Researcher: The target is a barstar (barnase inhibitor) domain-containing protein from Vibrionaceae. Its site combines helices, loops and the C-terminal tail.

Target sequence: MKNTTLQSIVPNLDKCPVGSYERLINGYWELGMMRFHTFTNECGEDLQNTYNRINNGLGVQTIYIDLLSLADEDYRNKSQIMDIIRGDKSTWIWFINCEALLNGSLASWLRSILTTYNADHIRVTFVLDNQEQLSSIFHRYSAPLYQSTMALGLQKS

Starting minibinder, 65 residues: VEFLISIFRITMKEIVEKESKEYAEKVAKGEIDAMKQHFEIIEKLLNIKKELEKILIEIIEIVLQ

Predicted starting complex, target first:
């Protein structure tokens, strides 16, 4: 493997207060926590911008991938996400319009590429519209992405 | 040395997965405040990683004497 050291991202956890988003996001990278979900009514633009700003400060690019648009493409052969996975640029991906993952083919493919590749350089968050999507895509025993995510860290204010 | 680092990474990955699963089960049962416990689990895992790193360093020092 190309890198024998523990981690290439340079977090400074000592300067990240406990309970802050800075510490939480640095923790996600430090601990290798890779896949999250959240909801549009809990994680609005302001919180997403906070996540983006902190990630960008770590040298992590932040992007949005529209899963409805992806579903209309030849995603198995040509996709932005495959370029990101094959690359080595640290990237935080927000997946939007996750109703597209009710299509079993897309969802199974996405699960496969997210779990098969050594993708330590990416973190993904699925932005869901409602609990039915969470159940259908992630929690039902037959769901295509069954048990593959944890809830994104949110502070209420 | 690379073998030891590989064992460390696998061990950390297993610990993270185990704690995340236990946390998710408690949240699903309504036993804990998901937001508060989420920050607490991150702190717990960071401390565990720090302690394992100390142990790894000690082992490497013994091997390299």
């Amino acid at each position: 493997m190309k890198n024998t050291t523990l981690q290439s991202i340079v977090p400074n956890l000592d300067k990240c207060p406990v309970g802050s988003y800075e510490r939480l996001i640095n923790g996600y990278w430090e601990l290798g926590m890779m896949r999250f979900h959240t909801f549009t009514n809990e994680c609005g633009e302001d919180l997403q911008n906070t996540y983006n700003r902190i990630n960008n400060g770590l040298g992590v690019q932040t992007i949005y991938i529209d899963l409805l648009s992806l579903a209309d493409e030849d995603y198995r052969n040509k996709s932005q996400i495959m370029d990101i996975i094959r690359g080595d640029k640290s990237t935080w991906i927000w997946f939007i319009n996750c109703e597209a993952l009710l299509n079993g083919s897309l969802a199974s493919w996405l699960r496969s590429i997210l779990t098969t590749y050594n993708a330590d350089h990416i973190r993904v968050t699925f932005v869901l519209d409602n609990q039915e999507q969470l159940s259908s895509i992630f929690h039902r025993y037959s769901a295509p992405l069954y048990q593959s995510t944890m809830a994104l860290g949110l502070q209420k204010s | 040395v690379e073998f030891l680092i590989s064992i460390f990474r696998i061990t950390m990955k297993e610990i993270v997965e185990k704690e995340s699963k236990e946390y998710a089960e408690k949240v699903a049962k309504g036993e804990i405040d998901a937001m508060k416990q989420h920050f607490e689990i991150i702190e717990k895992l960071l401390n565990i990683k720090k302690e394992l790193e100390k142990i790894l360093i000690e082992i490497i020092e013994i091997v390299l004497q």

How do they meet?

Modeller: Mostly through the binder's second helix, with a few contacts from its first. All structures and binding effects here come from a structure prediction model, not from experiments. Each variant is compared with the template, the best design so far.

Researcher: What does K49->T do in the second helix?

Modeller: It causes a large predicted loss. Lysine forms a salt bridge with target E30, hydrogen-bonds to its backbone and rests against target L31. Short, uncharged threonine probably cannot replace those links, and the variant has no reliable placement.

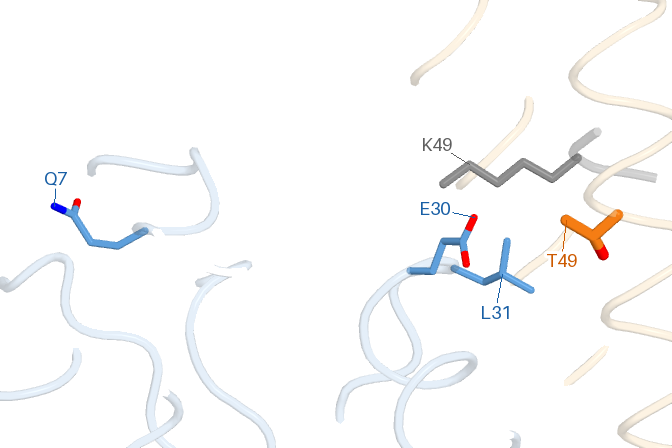
K49->T near target E30 and L31, with the old side chain gray, the new one orange and target residues blue. Dashes in these pictures mark polar contacts in a single prediction; the text counts only contacts that most of the models share.

Researcher: And K49->Y?

Modeller: A predicted loss, so lysine stays. Tyrosine is longer than threonine but also offers target E30 no positive charge. The binding arrangement is too uncertain to assign new contacts.

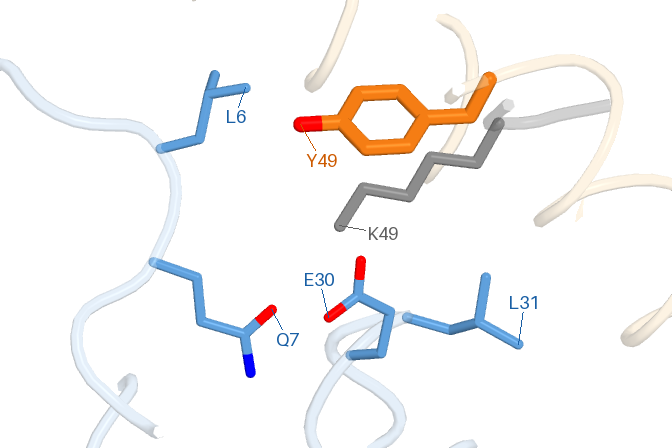
K49->Y laid onto the template's pose, near target E30 and L31.

Researcher: What about M12->F in the first helix?

Modeller: Predicted binding is about level, so methionine stays. It only grazes target L31, whereas phenylalanine packs against it. Elsewhere, hydrogen bonds appear while some packing disappears, perhaps cancelling out.

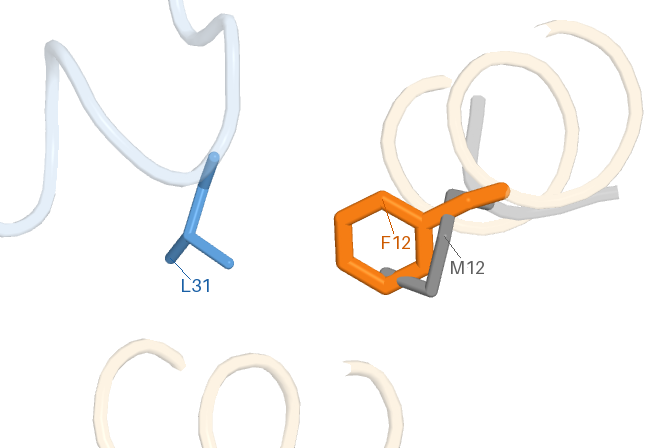
M12->F beside target L31.

Researcher: How does A24->E fare?

Modeller: It brings a predicted gain and enters the template. Alanine at this first-helix position has no lasting contact. Glutamate lies against target M150 and hydrogen-bonds to the backbone of target A151, suggesting that a longer, polar side chain helps hold the tail.

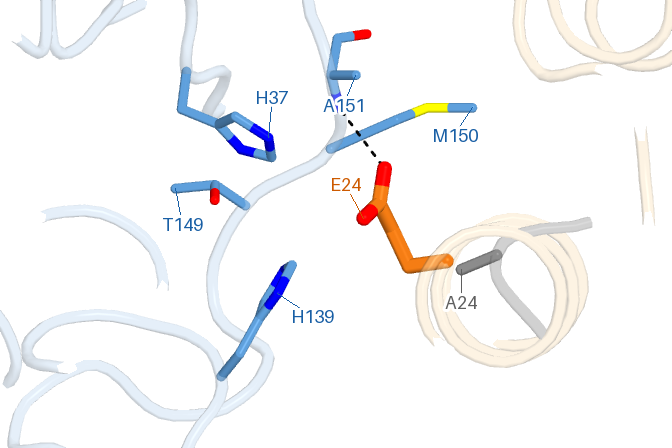
A24->E with target H37, H139, M150 and A151.

Researcher: And V16->W + A28->M, both in the first helix?

Modeller: The pair gives a predicted loss and is dropped. Valine touches target L31 and M33, while tryptophan touches M33 and M150. Methionine packs against target H139, which alanine hardly reaches. Binder M35 loses target K156, and binder K49 loses its backbone bond to target E30. The added bulk may shift the binder, but neither change can be blamed alone.

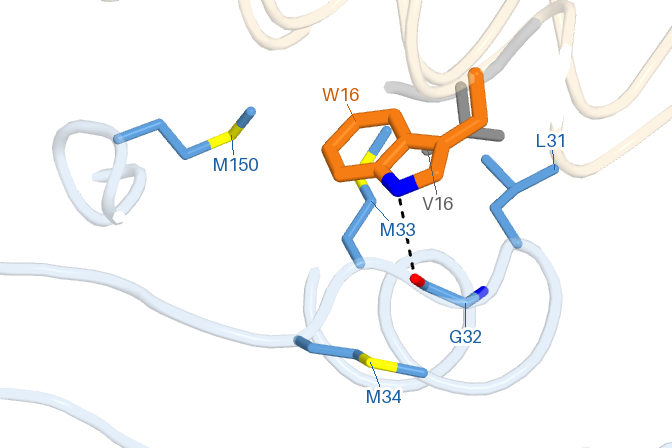
V16->W among target L31, M33 and M150.

Researcher: What happens with M12->L?

Modeller: The prediction hardly moves, and the template stands. Leucine gives up methionine's faint touch on target L31. Binder K49 again loses its backbone bond while packing appears elsewhere, so that bond alone seems dispensable.

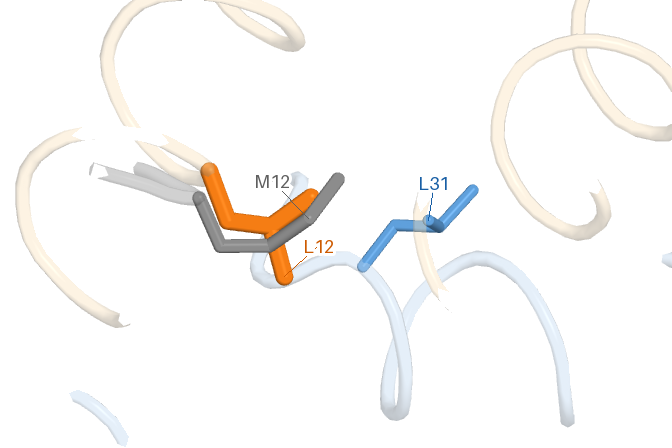
M12->L beside target L31.

Researcher: What about S20->Y + L46->M, one in each helix?

Modeller: Together they are predicted to be neutral, and neither is kept. Tyrosine firms up serine's light contacts with target M33 and M150 and bonds to the target's A151 backbone, but binder Y23 and E24 lose M150. Methionine keeps leucine's contacts with target L13, G27 and L31, though not E30. This looks like an even trade.

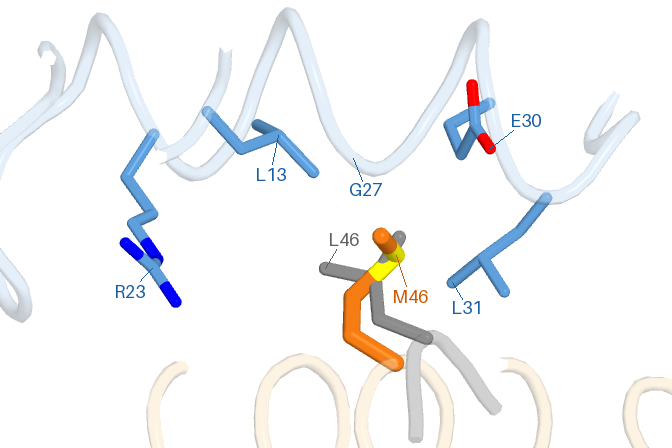
L46->M among target L13, G27, E30 and L31.

Researcher: And R9->N?

Modeller: No real predicted difference, so arginine remains. Neither residue makes steady target contact from this early part of the first helix.

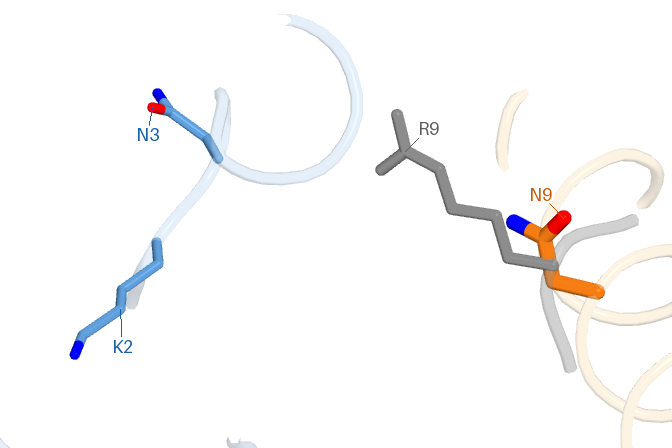
R9->N with target K2 and N3.

Researcher: How does K49->V compare?

Modeller: It shows a predicted loss and is set aside. Valine retains target L31 but loses every link to target E30, and new polar contacts from binder K13 do not compensate. Threonine, tyrosine and valine all remove the charge, which suggests the salt bridge matters.

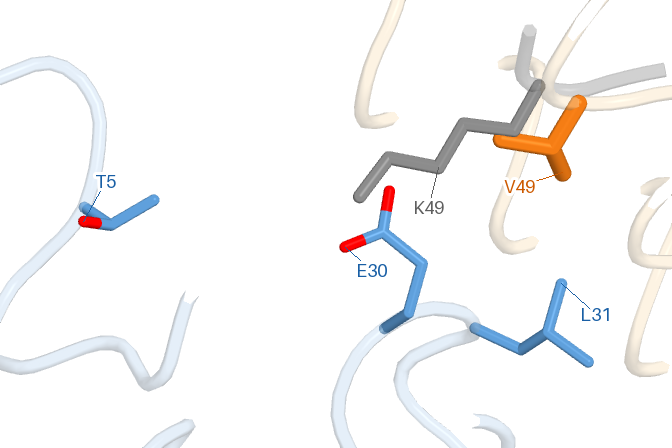
K49->V near target E30 and L31.

Researcher: What does E24->D do?

Modeller: It leaves predicted binding much the same, and glutamate stays. The shorter aspartate still touches target M150 but hydrogen-bonds to target H139 instead of the A151 backbone. Either acid apparently finds a partner here.

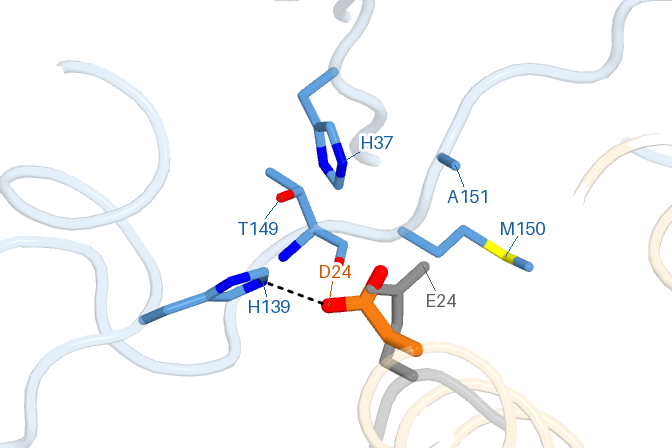
E24->D with target H139, M150 and A151.

Researcher: And A28->F?

Modeller: A large predicted gain makes this the template. Where alanine only brushes target H139, phenylalanine packs against L134, S135 and H139 on a target helix. Binder E24 also gains contacts with target H37 and H139, including a hydrogen bond to H37. The broad ring probably covers unused surface and helps seat its neighbour. Methionine here was paired with another change, so it offers no clean comparison.

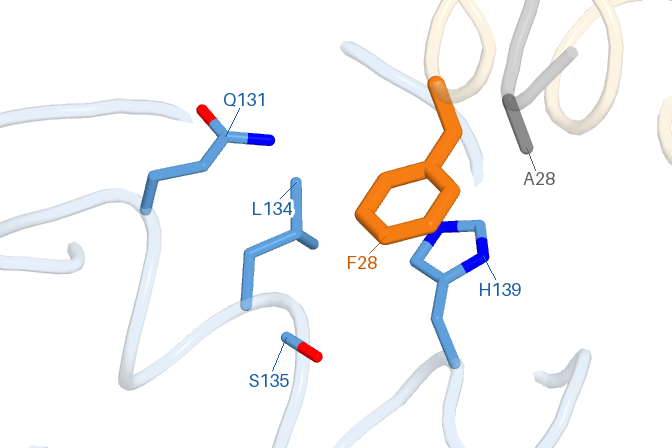
A28->F beside target L134, S135 and H139.

Researcher: What about I41->F in the second helix?

Modeller: That yields a predicted gain and is carried forward. Isoleucine has no stable contact, while phenylalanine reaches target M150, whose flexible, sulfur-containing side chain suits an aromatic partner. This plausibly helps, although other contacts shift too: binder F39 gains target Y21 and L154, and binder I42 loses target L31.

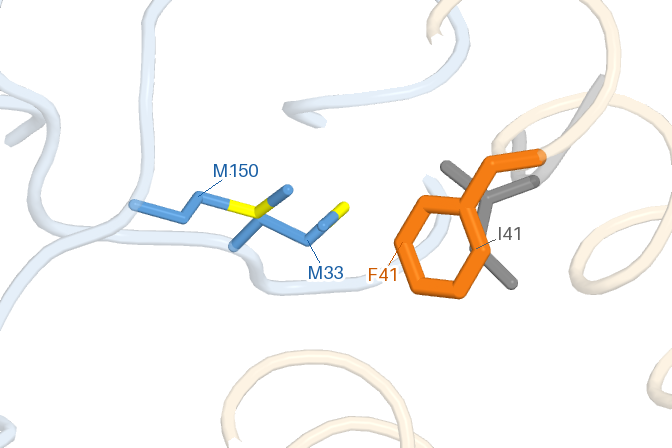
I41->F with target M33 and M150.

Researcher: How does M35->Y fare in the same helix?

Modeller: It is predicted to tie with the template, which keeps methionine. Both residues lie against target L154 and K156. Tyrosine replaces packing on target E42 with a hydrogen bond, which may offer little over bonding to water.

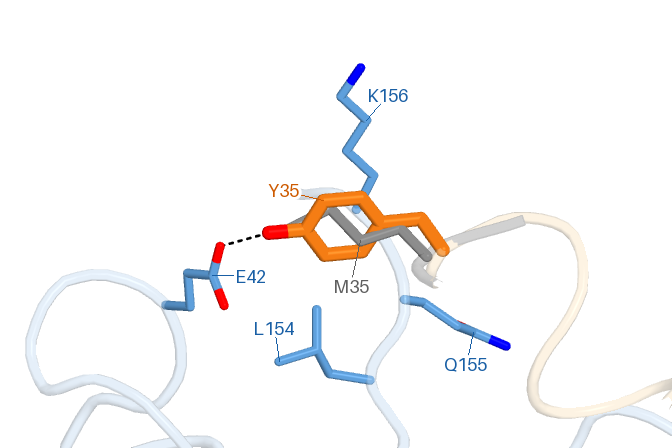
M35->Y near target E42, L154 and K156.

Researcher: And D33->T + A34->S, in the binder's loop?

Modeller: The result is a predicted gain, and both join the template. Aspartate has no steady contact and alanine skims target L154. Their replacements only graze the tail, threonine at target L154 and K156, serine at L154 and S157. However, binder V27 now packs against target L154, and binder M35 forms a backbone-to-backbone hydrogen bond with it while releasing target E42 and K156. The benefit may therefore be indirect, and it belongs to the pair.

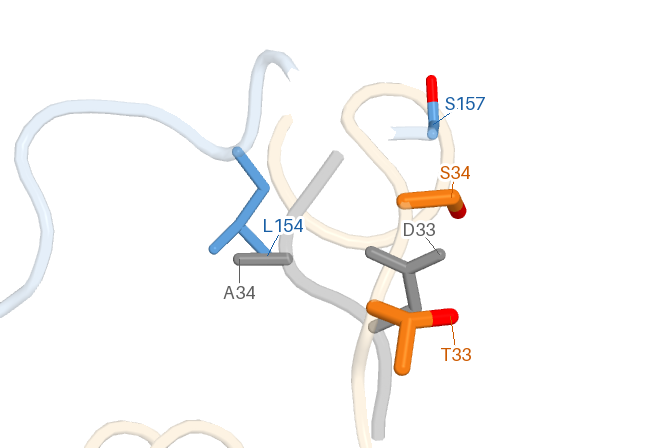
D33->T + A34->S near target L154 and S157, with the old binder laid onto the new pose.

Researcher: What follows from E43->D?

Modeller: Predicted binding holds steady, and glutamate is retained. Aspartate loses contact with target V18 but preserves this second-helix salt bridge to target R23, so charge may count for more than length.

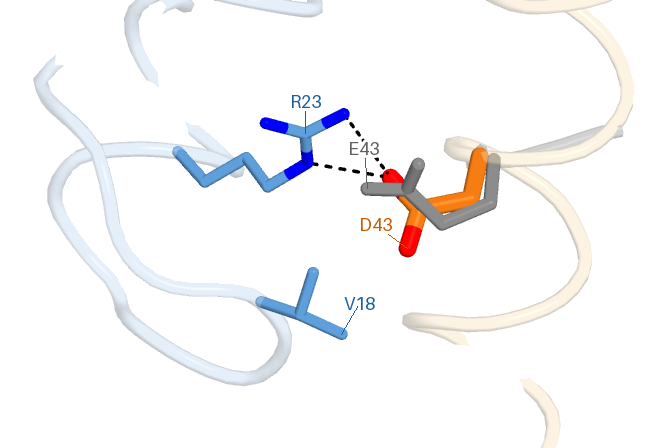
E43->D beside target V18 and R23.

Researcher: And E25->R?

Modeller: Neither a gain nor a loss is predicted, so it is not adopted. Glutamate scarcely reaches target H139 and Q147 from the first helix, and arginine has no lasting contact. The position seems too peripheral for its charge to matter.

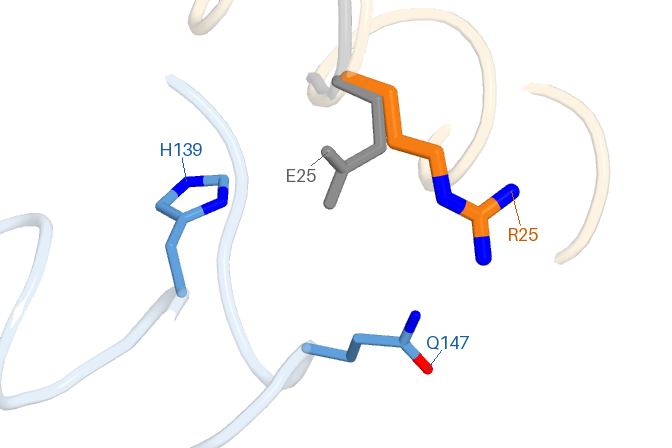
E25->R with target H139 and Q147.

Researcher: What about F41->Y + L46->P?

Modeller: The predicted loss is large, and both are rejected. In the template, F41 meets target M150, and L46 nestles among target L13, G27, E30 and L31. The variant has no dependable pose to compare. Proline lacks the backbone hydrogen a helix needs and could distort the second helix, but its effect cannot be separated from tyrosine's.

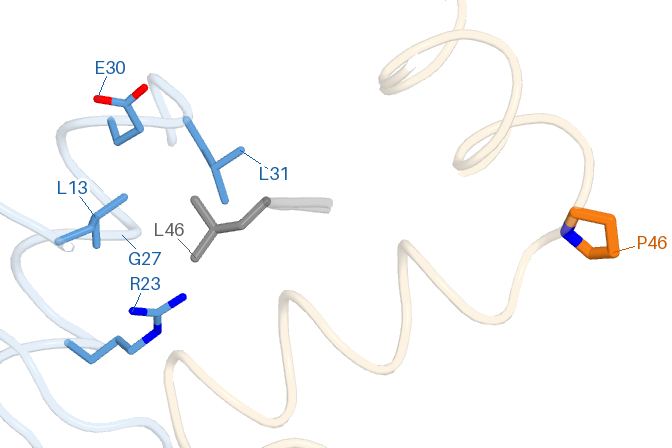
L46->P laid onto the template's pose, near target L13, G27, E30 and L31.

Researcher: Which design ranks best overall?

Modeller: The one carrying A24->E + A28->F + D33->T + A34->S + I41->F, a large predicted gain over the start, with a confidently modelled interface.

Its sequence: VEFLISIFRITMKEIVEKESKEYEEKVFKGEITSMKQHFEFIEKLLNIKKELEKILIEIIEIVLQ

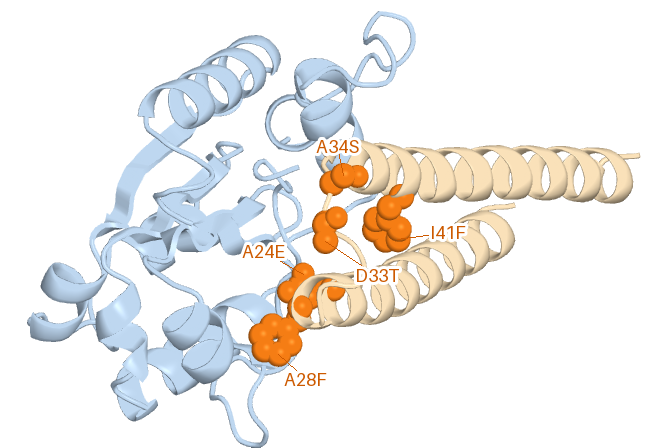
The final complex, with the target pale blue, the binder pale orange and side chains that differ from the start as orange spheres.

Researcher: So what does this target want from a binder?

Modeller: The predictions favor a hydrophobic second-helix face, with binder F39, I42, L45 and L46 covering the target surface around L24, Y28, L31 and M33, and binder H38 hydrogen-bonding to target Y28. Charges flank that face: an acid at binder position 43 for target R23, and lysine at 49 for target E30.

They also favor phenylalanine at binder position 28 against the target helix bearing H139, another at 41 against target M150, and an acid at 24 within reach of the target's H37, H139 and A151 backbone. Threonine and serine together at binder positions 33 and 34 accompany backbone pairing with target L154.

They argue against removing the charge at binder position 49 and, less certainly because the changes came in pairs, against tryptophan at 16 or proline at 46. The substitutions at binder positions 9, 12 and 25 make little predicted difference.